Designing an antibody Fv against a putative quinol monooxygenase

This site asks a binder to cover greasy side chains, accommodate the glutamates beside them and satisfy the polar backbone of a neighboring strand. It belongs to a putative quinol monooxygenase from the Klebsiella/Raoultella group. Every structure and binding effect here is computed rather than measured.

Target: MGMHVDLLVTLQPREDRVSELHESLLQLREASLAEPGCIDYRLGRAQSPCQKFYLSERWANEQALEKHEGMLHFIEGVQRIEACCLSVEIQKLVWSE

Starting Fv: VH: EVKLLESGPGLVAPSESLSITCTISGFPIDDSSFSWIRQPPGKGLEWLGVIDEDGNEKFNSLFKSRLSITRDNSKSQVFLEMDSLQTDDTAMYYCAKTFIFGYFRYWGQGTSVTVSS VL: EIVMTQSPKFMSTSIGDRVNITCKATQNIRNKLTWYQQKPGQSPQALIFLAGFRVTGVPARFTGSGSGTDFTLTINNVKSEDLADYFCLQTYDDIETFGSGTKLEIK

Structure prediction before any mutation:
């Protein structure tokens, strides 16, 4: 049993793909939350005028994240993200108490 | 449209320093990481290093003592400095922007640097 | 440092052929491997990320496979525009490493 894996994903959409990205991320969240190893999966959208989206994810351990990366919803979600975004950053982090 | 453009000195004398500027347009760079890659003539690609959004650097161990990478987000620019150049540092130098899962989606066209007396 | 060994160094092929290019890592890198194509006089362009995902706009004749230490880029039905150098990149480690490259020529 490993330590929790915490991710923050920052997504900058293409201007003409904002609604498509939002829809794709909602679907990805729903499917990801159904995985036993997913502890938390939150989608945020920056308040206007910023167009950025954020995912805050917590996985039980590295094994849970590896299983997630093999799931169909992950594969489909990654392809949609790749098509809809100008930039994506993924950070592993430790939340302050 | 995202664009990266390298600008460098072209010709550098041996033992001198190299300074290259990568200018980015098409998006704000504040939350982005950028890498530098070089390609000696007729040879493969060499990853030199990266600067993250907070300004923290990591370098290829072969070049670590000679490299510095800095950024100025207000100018949308990233900078590569390399010291003590020798003739085998002759290469095309690229800046690149990482994307999902670390691949370089956006590359500059490169700037050619020749180290010669 | 993770060393990426790429083979073959050079390959000459005919239009319509199937080509396999391999990359081997000195340690398990999971699926953190990207394939790049560099056409003559151009910057590299990503073809495949996470070992098997095609970048948007890349033709379906390019496929990636493998995980762990052994990876393959497959080009089906080679076309004249596929004349290029091909490189793998591992991004598992913070210190990233390219493969040595494969030059593909068209007969």
């Amino acid at each position: 049993m490993g330590m929790h894996v915490d991710l923050l994903v920052t997504l900058q959409p293409r201007e003409d793909r904002v609604s498509e990205l939002h829809e794709s991320l909602l679907q990805l969240r729903e499917a990801s939350l159904a995985e036993p190893g997913c502890i938390d999966y939150r989608l945020g959208r920056a308040q206007s005028p910023c167009q950025k989206f954020y995912l805050s994810e917590r996985w039980a351990n590295e094994q849970a994240l590896e299983k997630h990366e093999g799931m169909l919803h992950f594969i489909e979600g990654v392809q949609r993200i790749e098509a809809c975004c100008l930039s994506v950053e993924i950070q592993k982090l430790v939340w302050s108490e | 449209e995202v664009k990266l453009l390298e600008s460098g000195p072209g010709l550098v004398a041996p033992s001198e320093s190299l300074s290259i500027t990568c200018t980015i347009s098409g998006f704000p760079i504040d939350d982005s990481s950028f890498s530098w890659i070089r390609q000696p003539p007729g040879k493969g690609l060499e990853w030199l290093g990266v600067i993250d959004e907070d300004g923290n650097e990591k370098f290829n161990s072969l070049f670590k003592s000679r490299l510095s990478i800095t950024r100025d987000n207000s100018k949308s620019q990233v900078f590569l400095e390399m010291d003590s150049l020798q003739t085998d540092d002759t290469a095309m130098y690229y800046c690149a922007k990482t994307f999902i899962f670390g691949y370089f989606r956006y590359w500059g066209q490169g700037t050619s640097v020749t180290v010669s007396s | 440092e993770i060393v990426m060994t790429q083979s073959p160094k050079f390959m000459s092929t005919s239009i319509g052929d199937r080509v396999n290019i391999t990359c081997k890592a000195t340690q398990n890198i999971r699926n953190k491997l990207t394939w790049y194509q560099q056409k003559p006089g151009q910057s590299p362009q990503a073809l495949i990320f996470l070992a098997g995902f095609r970048v948007t706009g890349v033709p379906a004749r390019f496929t990636g496979s493998g995980s762990g230490t052994d990876f393959t880029l497959t080009i089906n039905n080679v076309k004249s525009e596929d004349l290029a150098d091909y490189f793998c990149l591992q991004t598992y480690d913070d210190i990233e490493t390219f493969g040595s490259g494969t030059k593909l020529e068209i007969k």

Numbering runs sequentially along each chain. Binder residues are marked heavy or light.

1. When heavy Y106L is modeled, the complex is greatly destabilized. In the starting design, this CDR-H3 tyrosine hydrogen-bonds to the backbone of target Leu86. Leucine offers neither a hydroxyl nor an aromatic ring, but the variant cannot be placed reliably on the target, so it is unclear which loss matters. The tyrosine stays.

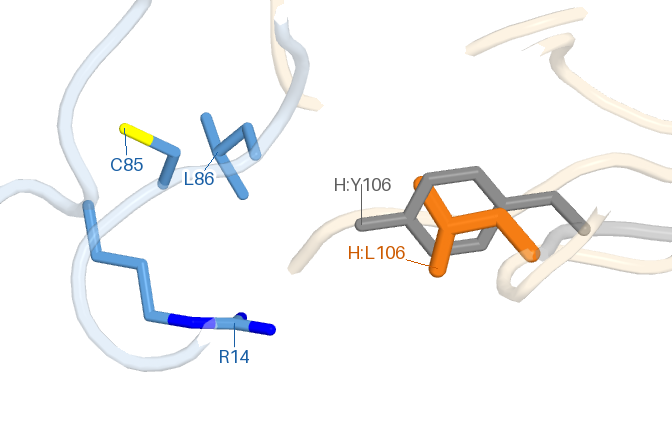
Heavy Y106L, with the old side chain gray, the new one orange, and target Arg14, Cys85 and Leu86 blue. Each close-up shows one of several predicted models, with close polar atoms joined by dashes; the text goes by what most predictions agree on, which may be fewer bonds.

2. Under heavy F99V, predicted binding is essentially unaffected. The CDR-H3 phenylalanine lies across target Glu82 and the stretch from Cys85 to Val88. Valine covers only Cys85 and Leu86, but its backbone hydrogen-bonds to that of Val88, and heavy Phe27 now meets target Leu86. These gains may offset the smaller footprint. The substitution is not kept.

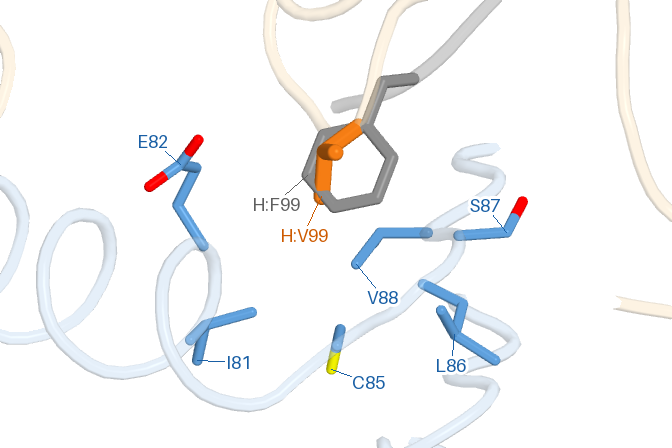
Heavy F99V beside target Glu82, Cys85, Leu86, Ser87 and Val88.

3. With heavy K97R and heavy F101I, predicted affinity sinks far below that of the starting design, and both are dropped. In CDR-H3, heavy Lys97 hydrogen-bonds to target Ser87 and forms a salt bridge with Glu89, while heavy Phe101 rests against target Phe74, Val78 and Ile90. Charge and hydrophobicity are conserved, so shape may be the problem, but no dependable bound structure emerges and neither change can be singled out.

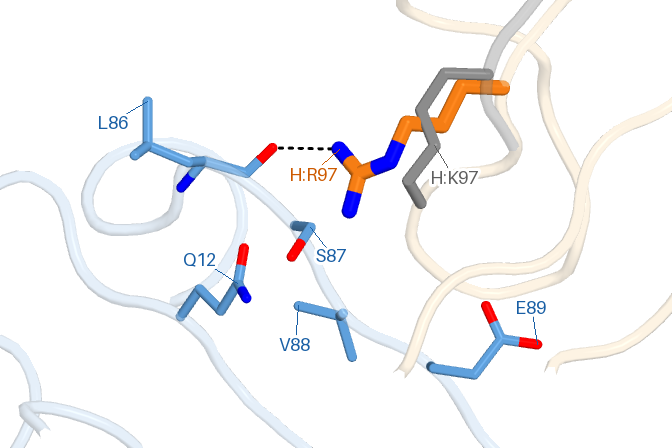
Heavy K97R near target Gln12, Ser87 and Glu89.

4. Next come heavy Y106R and light K32L, and predicted affinity worsens sharply. The pair removes the tyrosine that bonds to the target Leu86 backbone and the CDR-L1 lysine that pairs with target Glu69. Leucine cannot replace a salt bridge, but the variant's placement is too uncertain to show what either new residue does. Neither is retained.

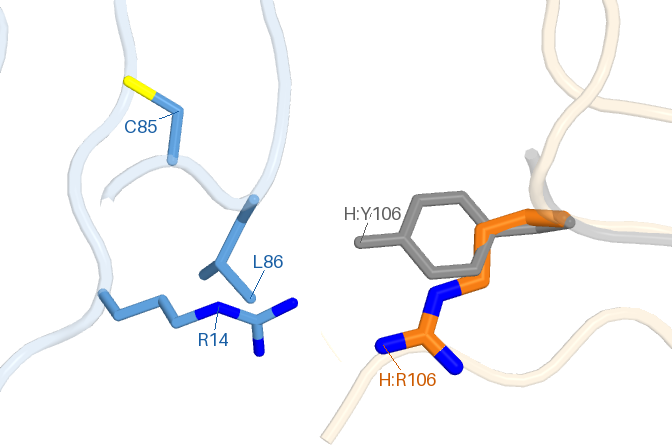
Heavy Y106R, laid onto the earlier design's pose, with target Arg14, Cys85 and Leu86.

5. When light L50M and light V55R are modeled, the complex is about as stable as before. The original CDR-L2 residues only graze target Phe74 and Glu82, respectively. Methionine now packs against Phe74 and arginine forms a salt bridge with Glu82, while heavy Lys97 loses its hydrogen bond to target Ser87. Attractive new contacts need not add up to a gain, and the starting design remains the best design so far.

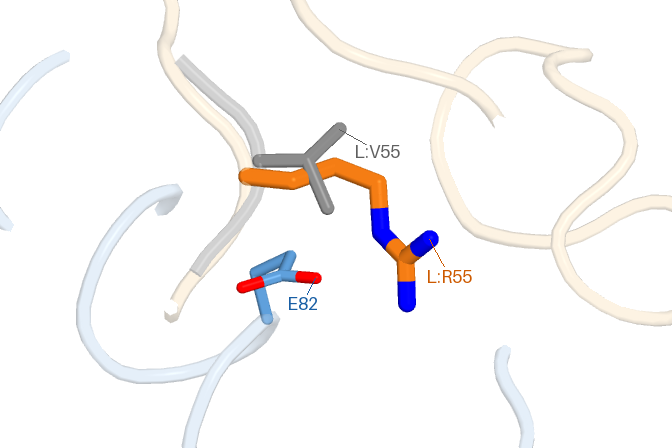
Light V55R beside target Glu82.

6. Under heavy E53F and heavy I100M, predicted binding is better. In CDR-H2, heavy Glu53 hydrogen-bonds to target Gln91 but sits near the like charge of Glu89. Phenylalanine removes that pairing and leans on Gln91. In CDR-H3, methionine keeps isoleucine's contacts with target Ile81 and Val88, reaches Val78, Glu82 and Ile90, and adds a backbone-to-backbone hydrogen bond with Val88. Less repulsion, broader packing or both could explain the gain. Both substitutions are carried forward.

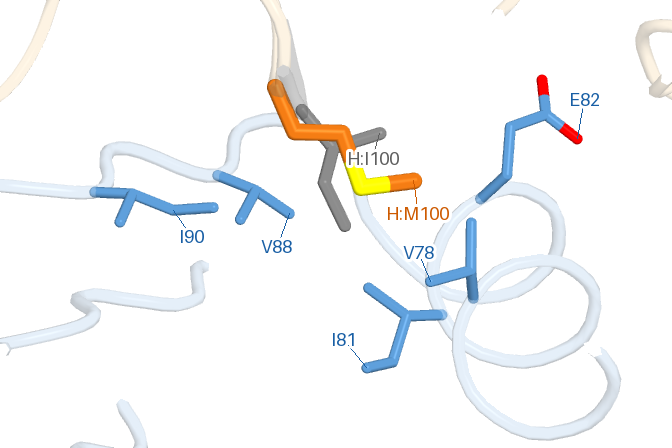
Heavy I100M among target Val78, Ile81, Glu82, Val88 and Ile90.

7. The light F53I variant's affinity is predicted to rise above that of the best design so far. This CDR-L2 residue touches Ile75, Val78 and Gln79 on the target helix both before and after. Elsewhere, heavy Tyr106 gains a hydrogen bond to target Arg14, and heavy Arg105 loses its bond to the target Cys85 backbone. Isoleucine may fit the helix more comfortably, though the contacts offer no clear explanation. It is kept.

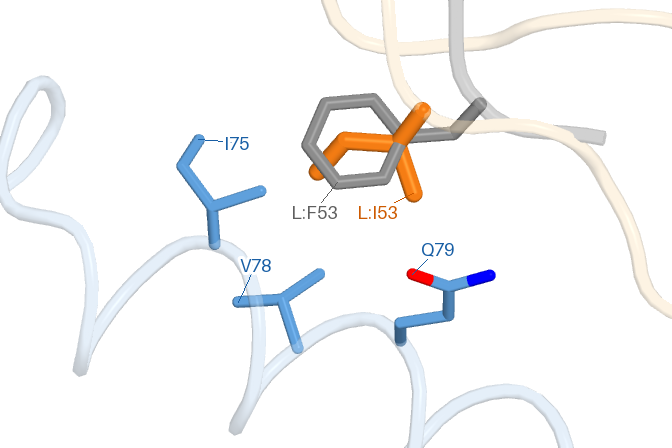
Light F53I against target Ile75, Val78 and Gln79.

8. Now take heavy F101Y: predicted affinity is maintained. Tyrosine occupies the same patch as phenylalanine, formed by target Phe74, Val78 and Ile90. The ring appears to do the work, with the hydroxyl tolerated but adding no hydrogen bond to the target. Phenylalanine stays.

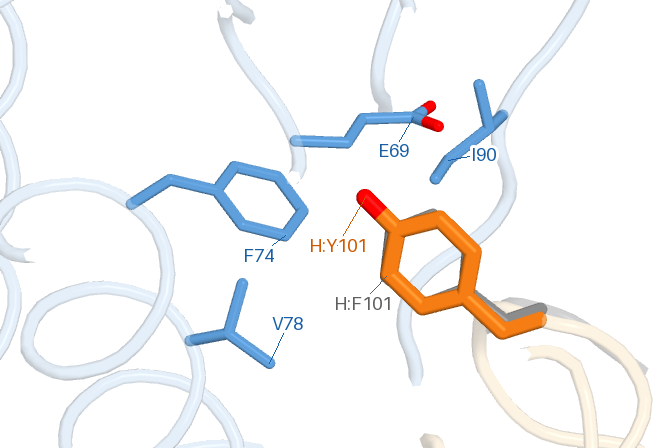
Heavy F101Y with target Glu69, Phe74, Val78 and Ile90.

9. When heavy F99M is modeled, the stability of the complex hardly changes. Of the ring's broad footprint, methionine retains only target Ser87, and heavy Tyr103 also loses its hydrogen bond to target Glu82. Together with the valine result, this suggests that the ring contributes less than its reach implies. Methionine is not adopted.

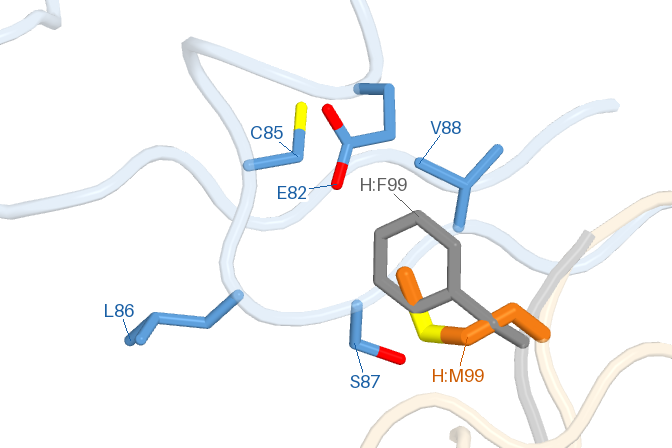
Heavy F99M alongside target Glu82 and Cys85 through Val88.

10. Under light L50D, binding is expected to be worse. In the best design so far, light Leu50 has settled against target Phe74, whereas aspartate scarcely reaches that ring. A carboxylate is costly to strip of water and probably gets little in return from this nonpolar surface. Leucine is retained.

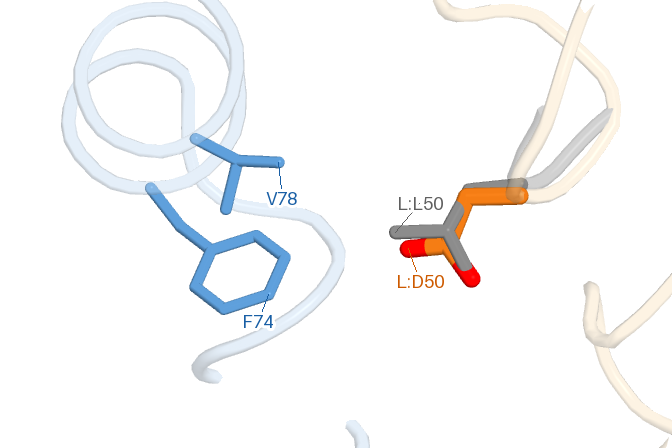
Light L50D near target Phe74 and Val78.

11. With heavy F99Q and heavy M100V, computed affinity falls far below that of the best design so far. Glutamine touches target Ser87 and hydrogen-bonds to the Val88 backbone, giving up the ring's other packing. Valine keeps the backbone bond to target Val88 and contacts Val88 and Ile90, but no longer reaches Val78, Ile81 or Glu82. Losing hold of the helix is a plausible cause, though the polar glutamine could also contribute. Both are discarded.

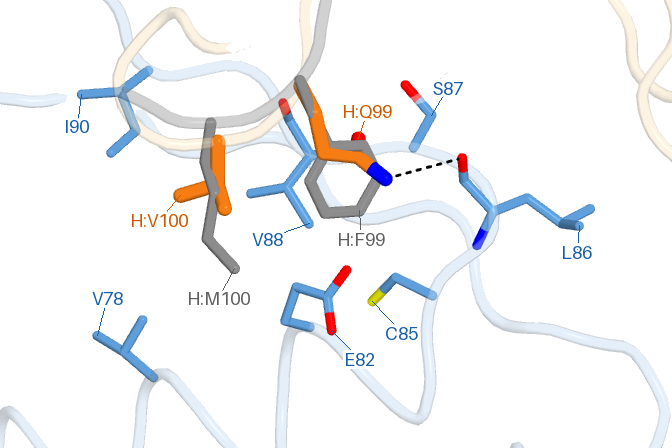
Heavy F99Q and M100V with target Val78, Glu82, Ser87, Val88 and Ile90.

12. Next is light L50G, and predicted affinity worsens. Without a side chain, this position leaves target Phe74 and makes no lasting contact. Heavy Met100 also loses its backbone bond to target Val88, heavy Phe101 its contact with target Ile90, and light Arg30 its salt bridge to target Glu66. The leucine, which stays, may therefore help seat the wider interface.

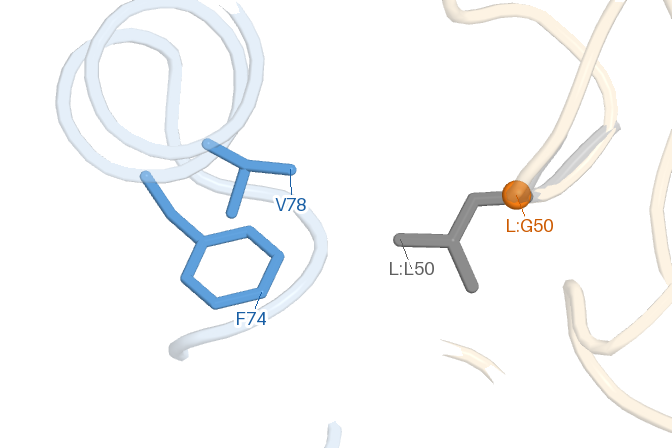
Light L50G beside target Phe74 and Val78.

13. When heavy R105H is modeled, the complex is about equally stable. The CDR-H3 arginine forms a salt bridge with target Glu82 and bonds to its backbone, but also lies near the positive charge of target Arg14. Histidine gives up all of this and merely brushes target Leu86. The lost attraction and relieved repulsion may roughly cancel. Arginine remains.

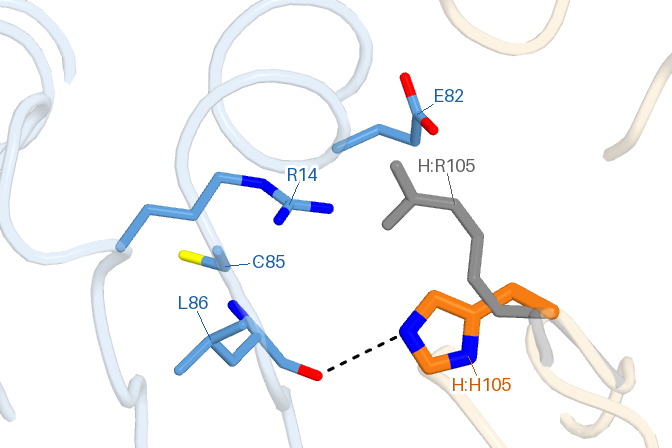
Heavy R105H with target Arg14, Glu82, Cys85 and Leu86.

14. Under heavy F101E and light F49I, predicted binding is worse. Glutamate abandons target Phe74, Val78 and Ile90 and finds no consistent partner. Light Phe49, a framework residue, lies against target Val78 and Glu82, while isoleucine only skims Val78. Removing aromatic cover from the helix probably explains the decline, although the blame cannot be divided. Neither is kept.

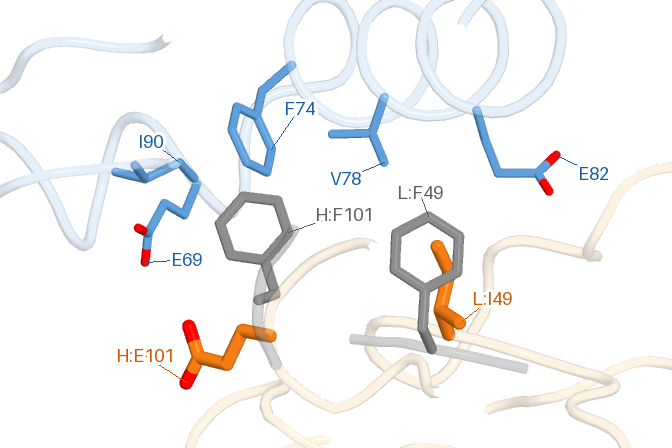
Heavy F101E and light F49I around target Phe74, Val78, Glu82 and Ile90.

15. The affinity of the variant with heavy D31K and heavy R105Y is predicted to drop far below that of the best design so far. In CDR-H1, heavy Asp31 touches target Thr10 and forms a salt bridge with Lys52, whereas lysine makes only glancing contact with target Glu89. Tyrosine hardly meets target Glu82, losing arginine's bonds there. Since histidine is tolerated at heavy position 105, the charge reversal is a reasonable suspect, but tyrosine may carry its own cost. Both are rejected.

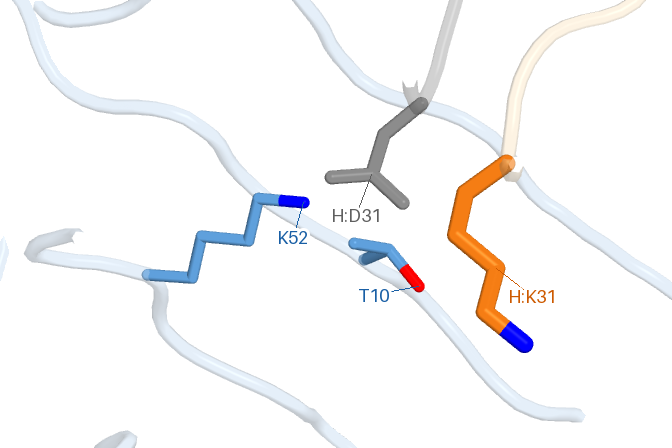
Heavy D31K near target Thr10 and Lys52.

The best design overall is variant 7, which carries heavy E53F, heavy I100M and light F53I. It is predicted to bind far better than the starting Fv, and its interface is modeled with confidence.

Final Fv: VH: EVKLLESGPGLVAPSESLSITCTISGFPIDDSSFSWIRQPPGKGLEWLGVIDFDGNEKFNSLFKSRLSITRDNSKSQVFLEMDSLQTDDTAMYYCAKTFMFGYFRYWGQGTSVTVSS VL: EIVMTQSPKFMSTSIGDRVNITCKATQNIRNKLTWYQQKPGQSPQALIFLAGIRVTGVPARFTGSGSGTDFTLTINNVKSEDLADYFCLQTYDDIETFGSGTKLEIK

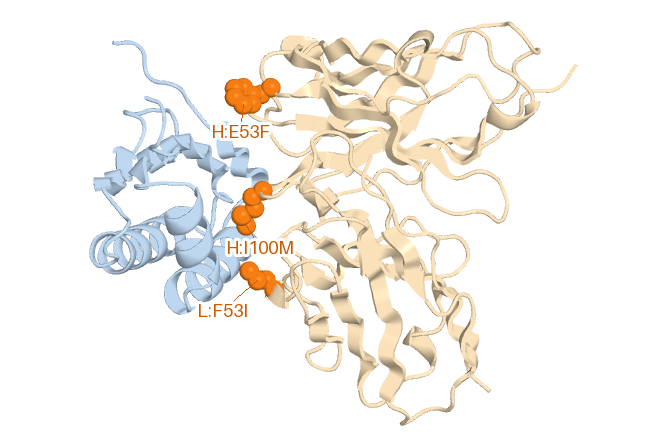
The final complex, with the target pale blue, the binder pale orange and side chains that differ from the start as orange spheres.

The predictions favor nonpolar cover for the target surface around Phe74, Val78, Ile81 and Val88. That means an aromatic ring at heavy 101, a leucine-like side chain at light 50, isoleucine over phenylalanine at light 53, and probably a ring at light 49. They also favor a long methionine at heavy 100 with an uncharged phenylalanine at heavy 53, a benefit seen only as a pair.

Around that core, they favor keeping heavy Tyr106 and matching the target's charges: heavy Asp31 to Lys52, heavy Lys97 to Glu89 and light Lys32 to Glu69, although the evidence for these pairings comes from combined substitutions. There is more freedom at heavy 99, which accepts valine or methionine, and at heavy 105, which accepts histidine. The changes to avoid are putting carboxylates against the hydrophobic patch, shortening the side chains at heavy 100 or light 50, and breaking those three charge pairings.